Designing a minibinder against a bacterial cyclic nucleotide-binding domain-containing protein

This site on a bacterial cyclic nucleotide-binding domain-containing protein posed a mixed chemical problem: it combined a long helix rich in hydrophobic side chains with neighbouring strands and loops where charges, polar groups and nonpolar patches lay side by side.

Target sequence: MKLSKNDIKKINIFNSLSDNICEEISNKIKLKECKPNNKLFSEGETGSSMILVFQGQIEISKNMAVKSSDGFLVTQKPIIRFETTDPPPDSDPITESTVKISKNSAFGIGEFSLVLDNAIRTANVYSTTNLVYGILKLSDFTDIVKKYPEIGGKIYFEVAKSAVQNLAIATQDISNLTQAFFYVLNR

Starting binder: MLEYFALFDEMSEEEQDEIMAEFYRRRYPGEEVTPEAVEAARNLADRIRQFFENGDVSALFVH

Predicted starting complex, target first:
């Protein structure tokens, strides 16, 4: 698989960029492959790059400390899976999902690292299939924005919109849980 | 919220599952409430609990 401007456009935050800018982005990215059960990054690490997944499925999980008789056990709780559709994974995932699977033509993870220097990774990310992916460094992205300042507004707005949507979902989840408690306890 | 979780911890598994089923229905209207859905609801509720207990805002980043 060779990376092209059309592959970059499959990723939501880049889909409105011109062909020549997408081509320049594609030139900054080396394609990589990995097998299932490969950790792309861990919760708590600092990140300075966005990962672009062009084929495969990943699982996002968070570490949770659970008390035991000998101290604390750290377990990983799955949160969500992401899966490409164009092309789809080349095999079934190594484990069945216990969480929802979000499907997109291609997708990015860690886009907050395009905005926030030394951003802390908020979750673990593992492949569940073979992956074809690439790494877009913050430094390379910053160089492109310096060359084409007009795209900064488009991209930073998309990242801000994503952050606001996540916040809205989180506040709705808190409200729905509060209402569920109230409804069941007061009927 | 923390008061609700204190009560929740003293409930039977059946009562807990009923709350989680109601939470799931509100979160995903129109979807069937299966045992997998109740488990997903428990996992999401645990992350909300972490937020209130520990101030861990990143626990809420999903979906």
């Amino acid at each position: 698989m060779k990376l092209s401007k059309n592959d970059i456009k499959k990723i939501n935050i880049f889909n409105s960029l011109s062909d020549n800018i997408c081509e320049e982005i594609s030139n900054k990215i080396k394609l990589k492959e990995c097998k299932p059960n490969n950790k792309l990054f861990s919760e708590g690490e600092t990140g300075s790059s966005m990962i672009l997944v062009f084929q495969g499925q990943i699982e996002i999980s968070k570490n949770m400390a659970v008390k035991s008789s000998d101290g604390f056990l750290v377990t990983q709780k799955p949160i969500i899976r992401f899966e490409t559709t164009d092309p789809p994974p080349d095999s079934d995932p190594i484990t069945e999902s216990t969480v929802k699977i979000s499907k997109n033509s291609a997708f990015g993870i860690g886009e907050f690292s395009l905005v926030l220097d030394n951003a802390i990774r908020t979750a673990n990310v593992y492949s569940t299939t073979n992956l074809v992916y690439g790494i877009l460094k913050l430094s390379d992205f910053t160089d492109i924005v310096k060359k084409y300042p007009e795209i900064g507004g488009k991209i930073y707005f998309e990242v801000a919109k994503s952050a606001v949507q996540n916040l809205a979902i989180a506040t709705q989840d808190i409200s729905n849980l509060t209402q569920a408690f109230f409804y069941v306890l007061n009927r | 919220m923390l008061e609700y979780f204190a009560l929740f911890d003293e409930m039977s598994e059946e009562e807990q599952d009923e709350i989680m089923a109601e939470f799931y229905r509100r979160r995903y209207p129109g979807e069937e409430v299966t045992p997998e859905a109740v488990e997903a609801a428990r996992n999401l509720a645990d992350r909300i609990r972490q937020f209130f207990e520990n101030g861990d805002v990143s626990a809420l980043f999903v979906h």

Every structure here was a prediction, and every outcome was computed from those models rather than measured. Each variant was made from the current lead, meaning the best design so far, and compared with it. Residues belong to the binder unless marked as the target's.

1. R47K and H63M changed a helix 3 arginine resting on target I79 and the terminal histidine, which grazed target I80. The modelled interface was essentially unchanged, and neither edit was kept. K47 preserved the contact, as a similar long cation might, while M63 only brushed the target.

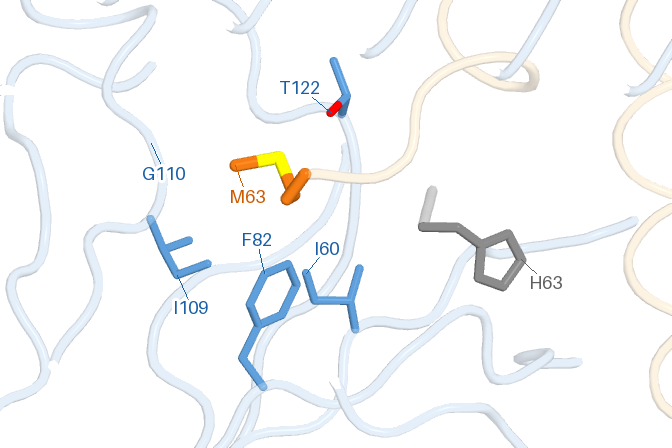
H63M near target I60, F82, I109, G110 and T122, with the old binder laid onto the new pose (old side chain gray, new orange, target blue). Here and below, any dashes link polar atoms that lie close in one sampled model; the text follows the consensus of the predictions, so the two can differ.

2. I19K and S58G replaced a helix 2 isoleucine nestled against target A180, F181 and V184, and a loop serine hydrogen-bonded to target K62. The modelled interface deteriorated sharply, and the pair was dropped. No reliable pose emerged. Burying a charge was a plausible cause, though glycine could also have loosened the loop.

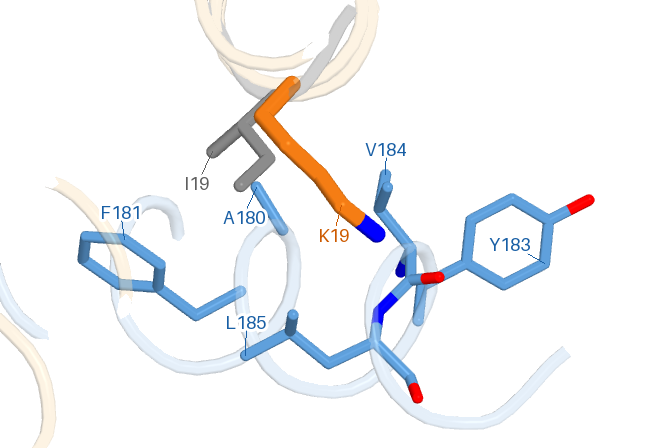
I19K laid onto the earlier design's pose, near target A180, F181 and V184.

3. L44I altered a helix 3 leucine lying against target D173. The modelled interface held steady, so leucine stayed. Isoleucine made the same contact, suggesting that branching mattered little here.

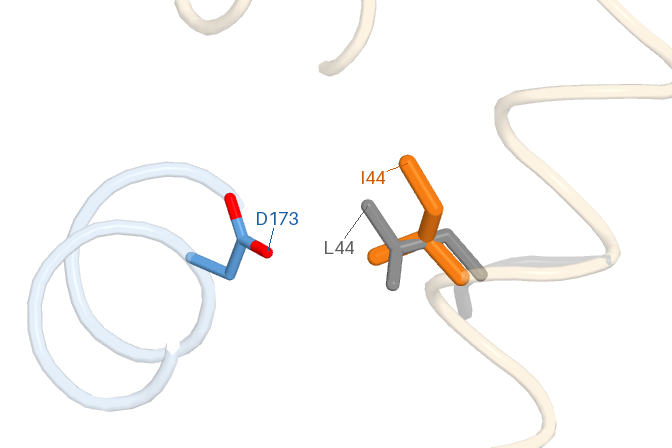
L44I beside target D173.

4. D46N neutralized a helix 3 aspartate touching target M64. This left the modelled interface about level, and the edit was not retained. The similarly sized asparagine kept that contact, while new polar interactions elsewhere may have offset a lost hydrogen bond from S58 to target K62.

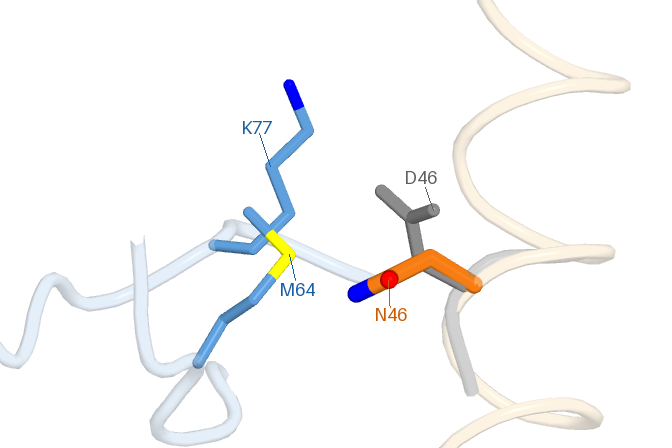
D46N near target M64 and K77.

5. I19H and Y28F changed the isoleucine on target A180, F181 and V184, and a loop tyrosine then lacking a steady partner. The modelled interface deteriorated, leaving the starting design as the current lead. H19 reached target L185 but left target A180. A polar ring probably suited this greasy patch poorly, although the edits were not separated.

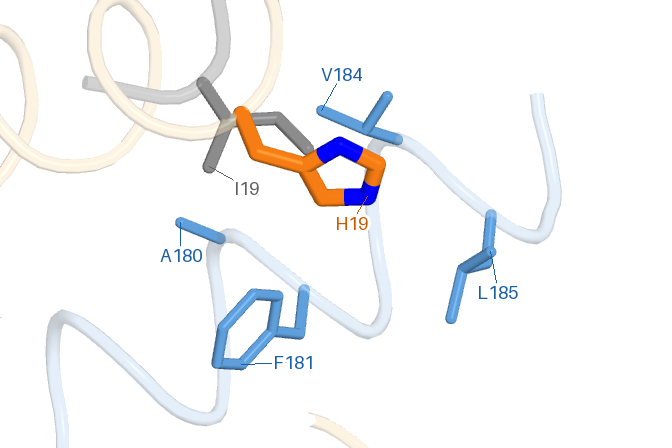
I19H among target A180, F181, V184 and L185.

6. Q50H replaced a helix 3 glutamine that only skimmed target N63 and M64. The modelled interface improved, and this became the current lead. Both H50 and R47 now lay against target M64, and L60 reached target I174. The flat ring may have given the methionine a firmer surface than the flexible amide had.

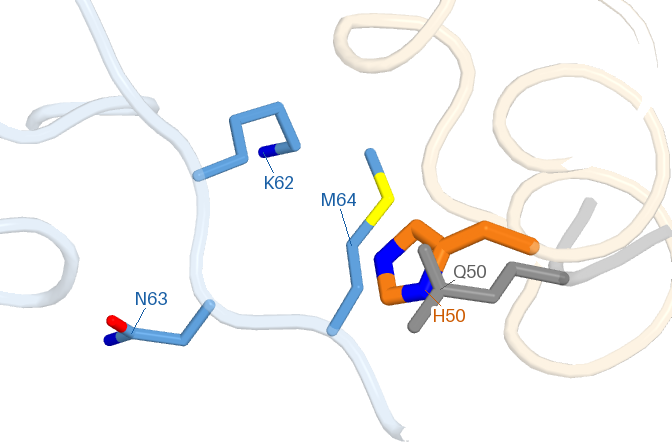
Q50H near target K62, N63 and M64.

7. M1R and D46Y changed the first residue, which covered target L177, T178 and F181, and the aspartate, by now salt-bridged to target K77. The modelled interface deteriorated, and both were discarded. R1 found no stable contact, and Y46 touched the lysine without pairing with its charge. Either loss could have been responsible.

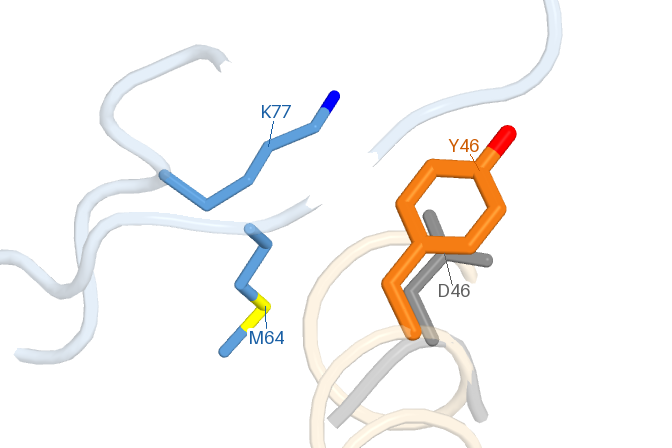
D46Y near target M64 and K77.

8. A40V and H63I altered a helix 3 alanine with no regular partner and the terminal histidine, then against target E111. Together they improved the modelled interface and were carried forward. V40 met target K100 and I63 met target F112, while Y24 gained a hydrogen bond to target K100. Added nonpolar contact at either position may have helped.

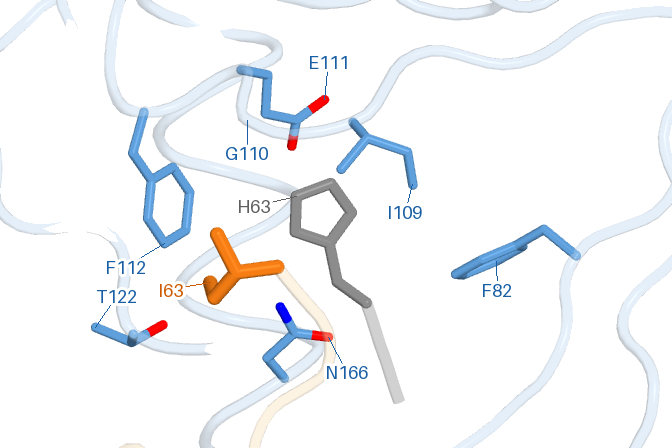
H63I near target F82, E111 and F112.

9. N43I replaced a helix 3 asparagine hydrogen-bonded to the backbone of target P78. The modelled interface deteriorated, so asparagine stayed. Isoleucine made only glancing contacts, and its side chain could not supply that bond, the likely cost.

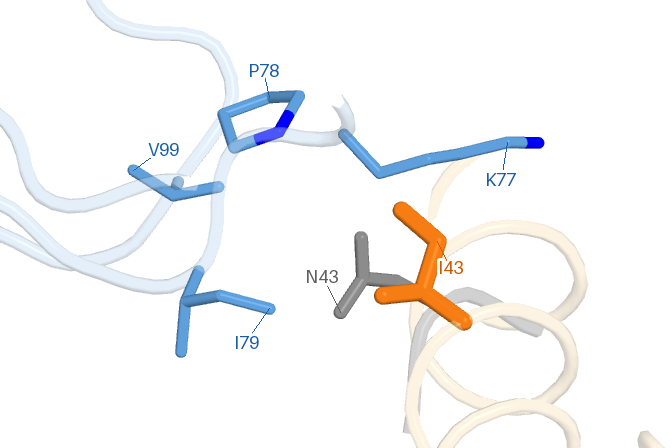
N43I near target K77, P78, I79 and V99.

10. S58A and V62P edited the tail, where serine hydrogen-bonded to target K62, and valine touched target I80 and F82 while its backbone bonded to target N166. The modelled interface fared about the same, and the current lead stood. A58 still touched target T122, but both bonds vanished and P62 made little contact. The contacts did not explain this tolerance.

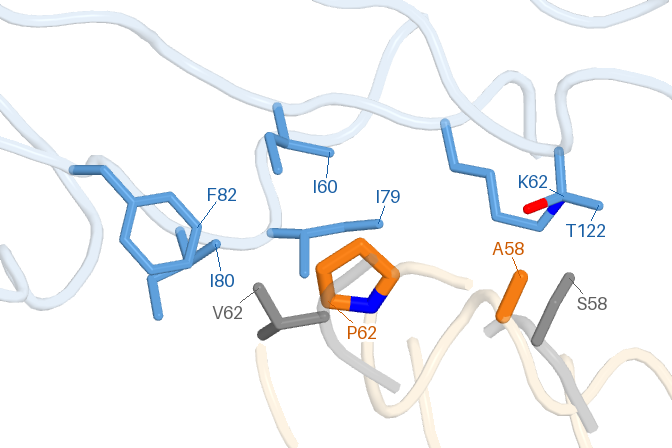
V62P and S58A near target I60, K62, I80, F82 and T122.

11. F8W and N43M changed a helix 1 ring on target F181 and the asparagine bonded to target P78. The modelled interface deteriorated, and neither was adopted. W8 kept its partner, but M43 lost the bond, and Y24, Y28 and E31 lost interactions with target K100. The parallel with variant 9 pointed to position 43, without clearing tryptophan.

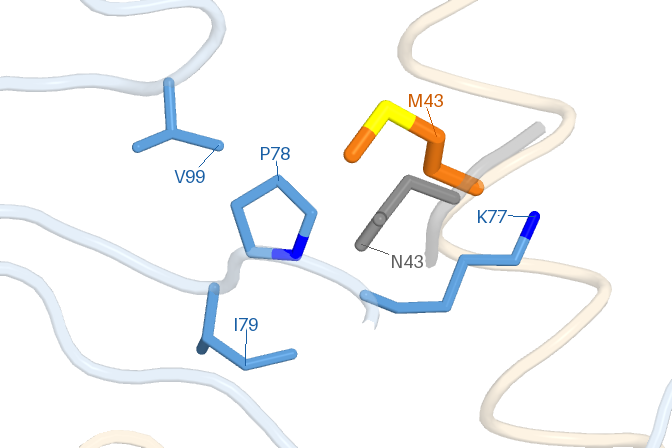
N43M near target P78 and V99.

12. I19K and F23N replaced two helix 2 residues, the first against target A180, F181 and V184, the second against target N176 and L177. The modelled interface deteriorated severely, and the variant was set aside. The binder could not be placed with confidence, probably because its hydrophobic face had become too polar.

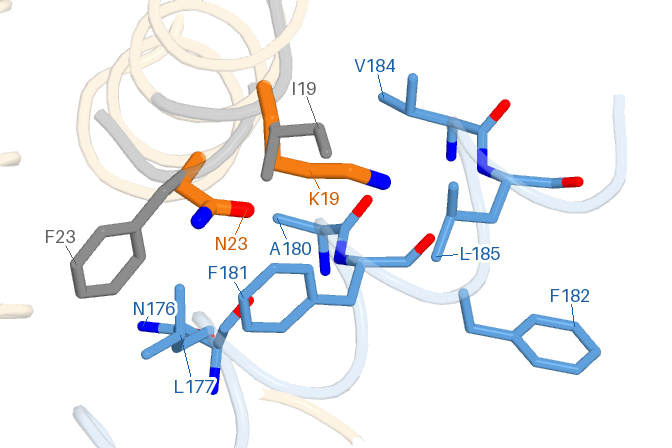
F23N and I19K laid onto the earlier design's pose, near target N176, L177, A180, F181 and V184.

13. M1E and R26I changed the methionine on target L177, T178 and F181, and a helix 2 arginine hydrogen-bonded to target Q179. The pair was rejected because the modelled interface deteriorated. E1 disengaged, as R1 had, while I26 kept the packing but lost the bond. Both losses plausibly contributed.

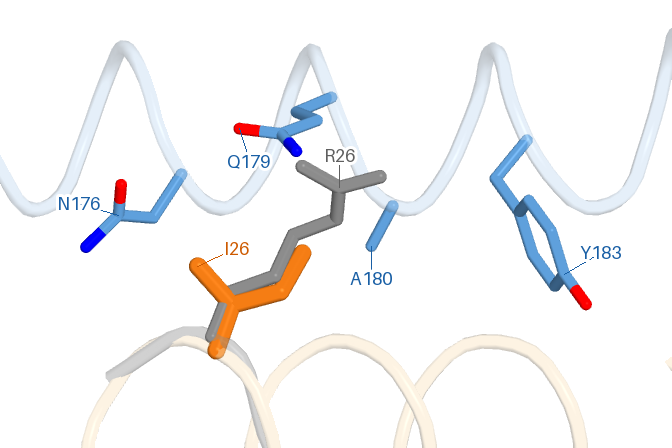
R26I near target N176, Q179, A180 and Y183.

14. F5I and F23I removed a helix 1 ring on target L177 and F181 and a helix 2 ring on target N176 and L177. A large deterioration of the modelled interface followed, and both rings stayed. I23 touched target L177 and A180, but I5 had no steady partner, and M1 and E18 lost contacts too. Isoleucine may have been too short at position 5, or awkwardly branched at 23.

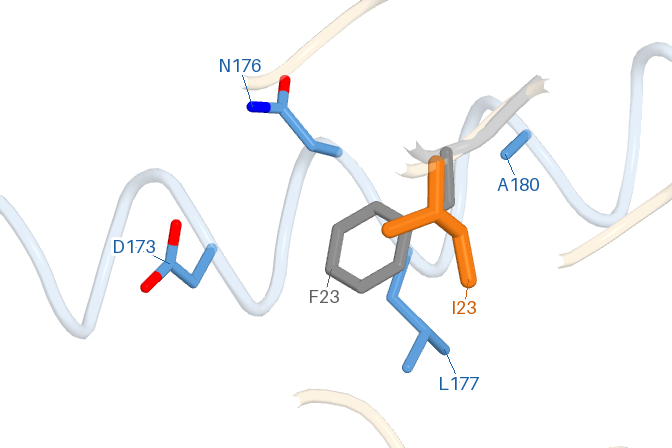
F23I near target D173, N176, L177 and A180.

15. R26Q and N43F replaced the hydrogen-bond donors to target Q179 and P78. The modelled interface deteriorated, and the current lead remained. F43 gained packing with target K62, M64 and I79, but both bonds disappeared, along with interactions around target K100. The extra bulk apparently could not compensate.

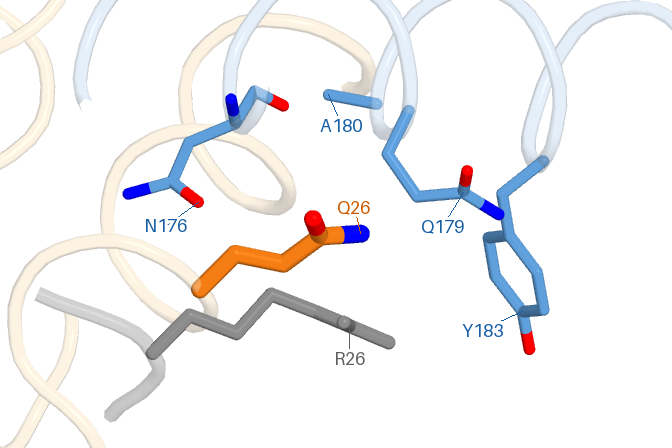
R26Q near target N176, Q179, A180 and Y183.

16. F23L and I63R changed the ring on target N176 and L177 and the terminal isoleucine on target F112. The modelled interface improved, and both edits were kept. L23 held the same partners, while R63 formed a salt bridge with target E111 and hydrogen bonds to target S162 and the backbone of target G108. That polar network was a plausible source of the gain, but neither edit was tested alone.

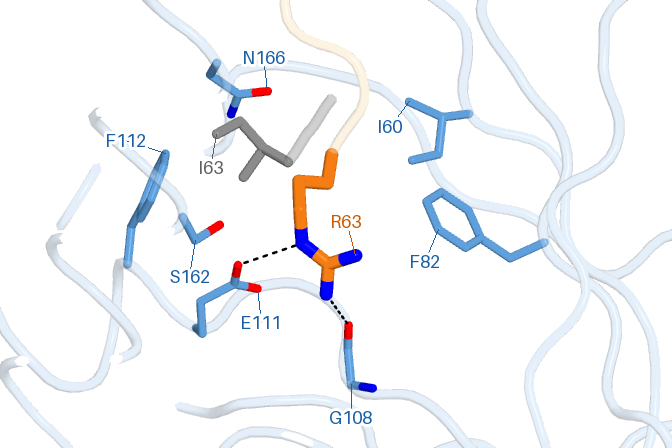
I63R near target G108, E111, F112 and S162.

Variant 16 was the best design overall. It carried F23L, A40V, Q50H and H63R relative to the start, and its modelled interface was greatly improved and confidently predicted.

Final binder: MLEYFALFDEMSEEEQDEIMAELYRRRYPGEEVTPEAVEVARNLADRIRHFFENGDVSALFVR

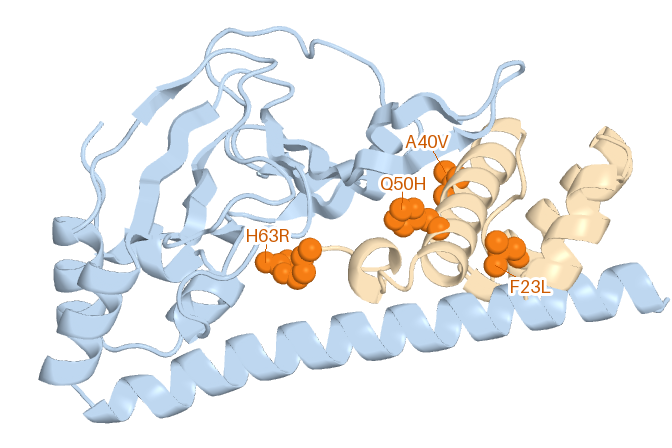
The final complex, with the target pale blue, the binder pale orange and side chains differing from the start as orange spheres.

The predictions favored a hydrophobic face against the target helix, with M1, Y4, F5, F8 and I19 around target F181, leucine or phenylalanine at 23, and I48, F51 and F52 on target I174. Around that face they favored well-placed polar partners: R26 for target Q179, N43 for the backbone of target P78, D46 for target K77, and Y24 and E31 for target K100. The best model also set a histidine at 50 against target M64 and an arginine at 63 beside target E111.

They disfavored nonpolar replacements for N43, and variants with charge at position 1, a polar or charged residue at 19, or isoleucine at both 5 and 23. Only the warning about N43 rested on an isolated edit; the others came from paired edits and were less certain.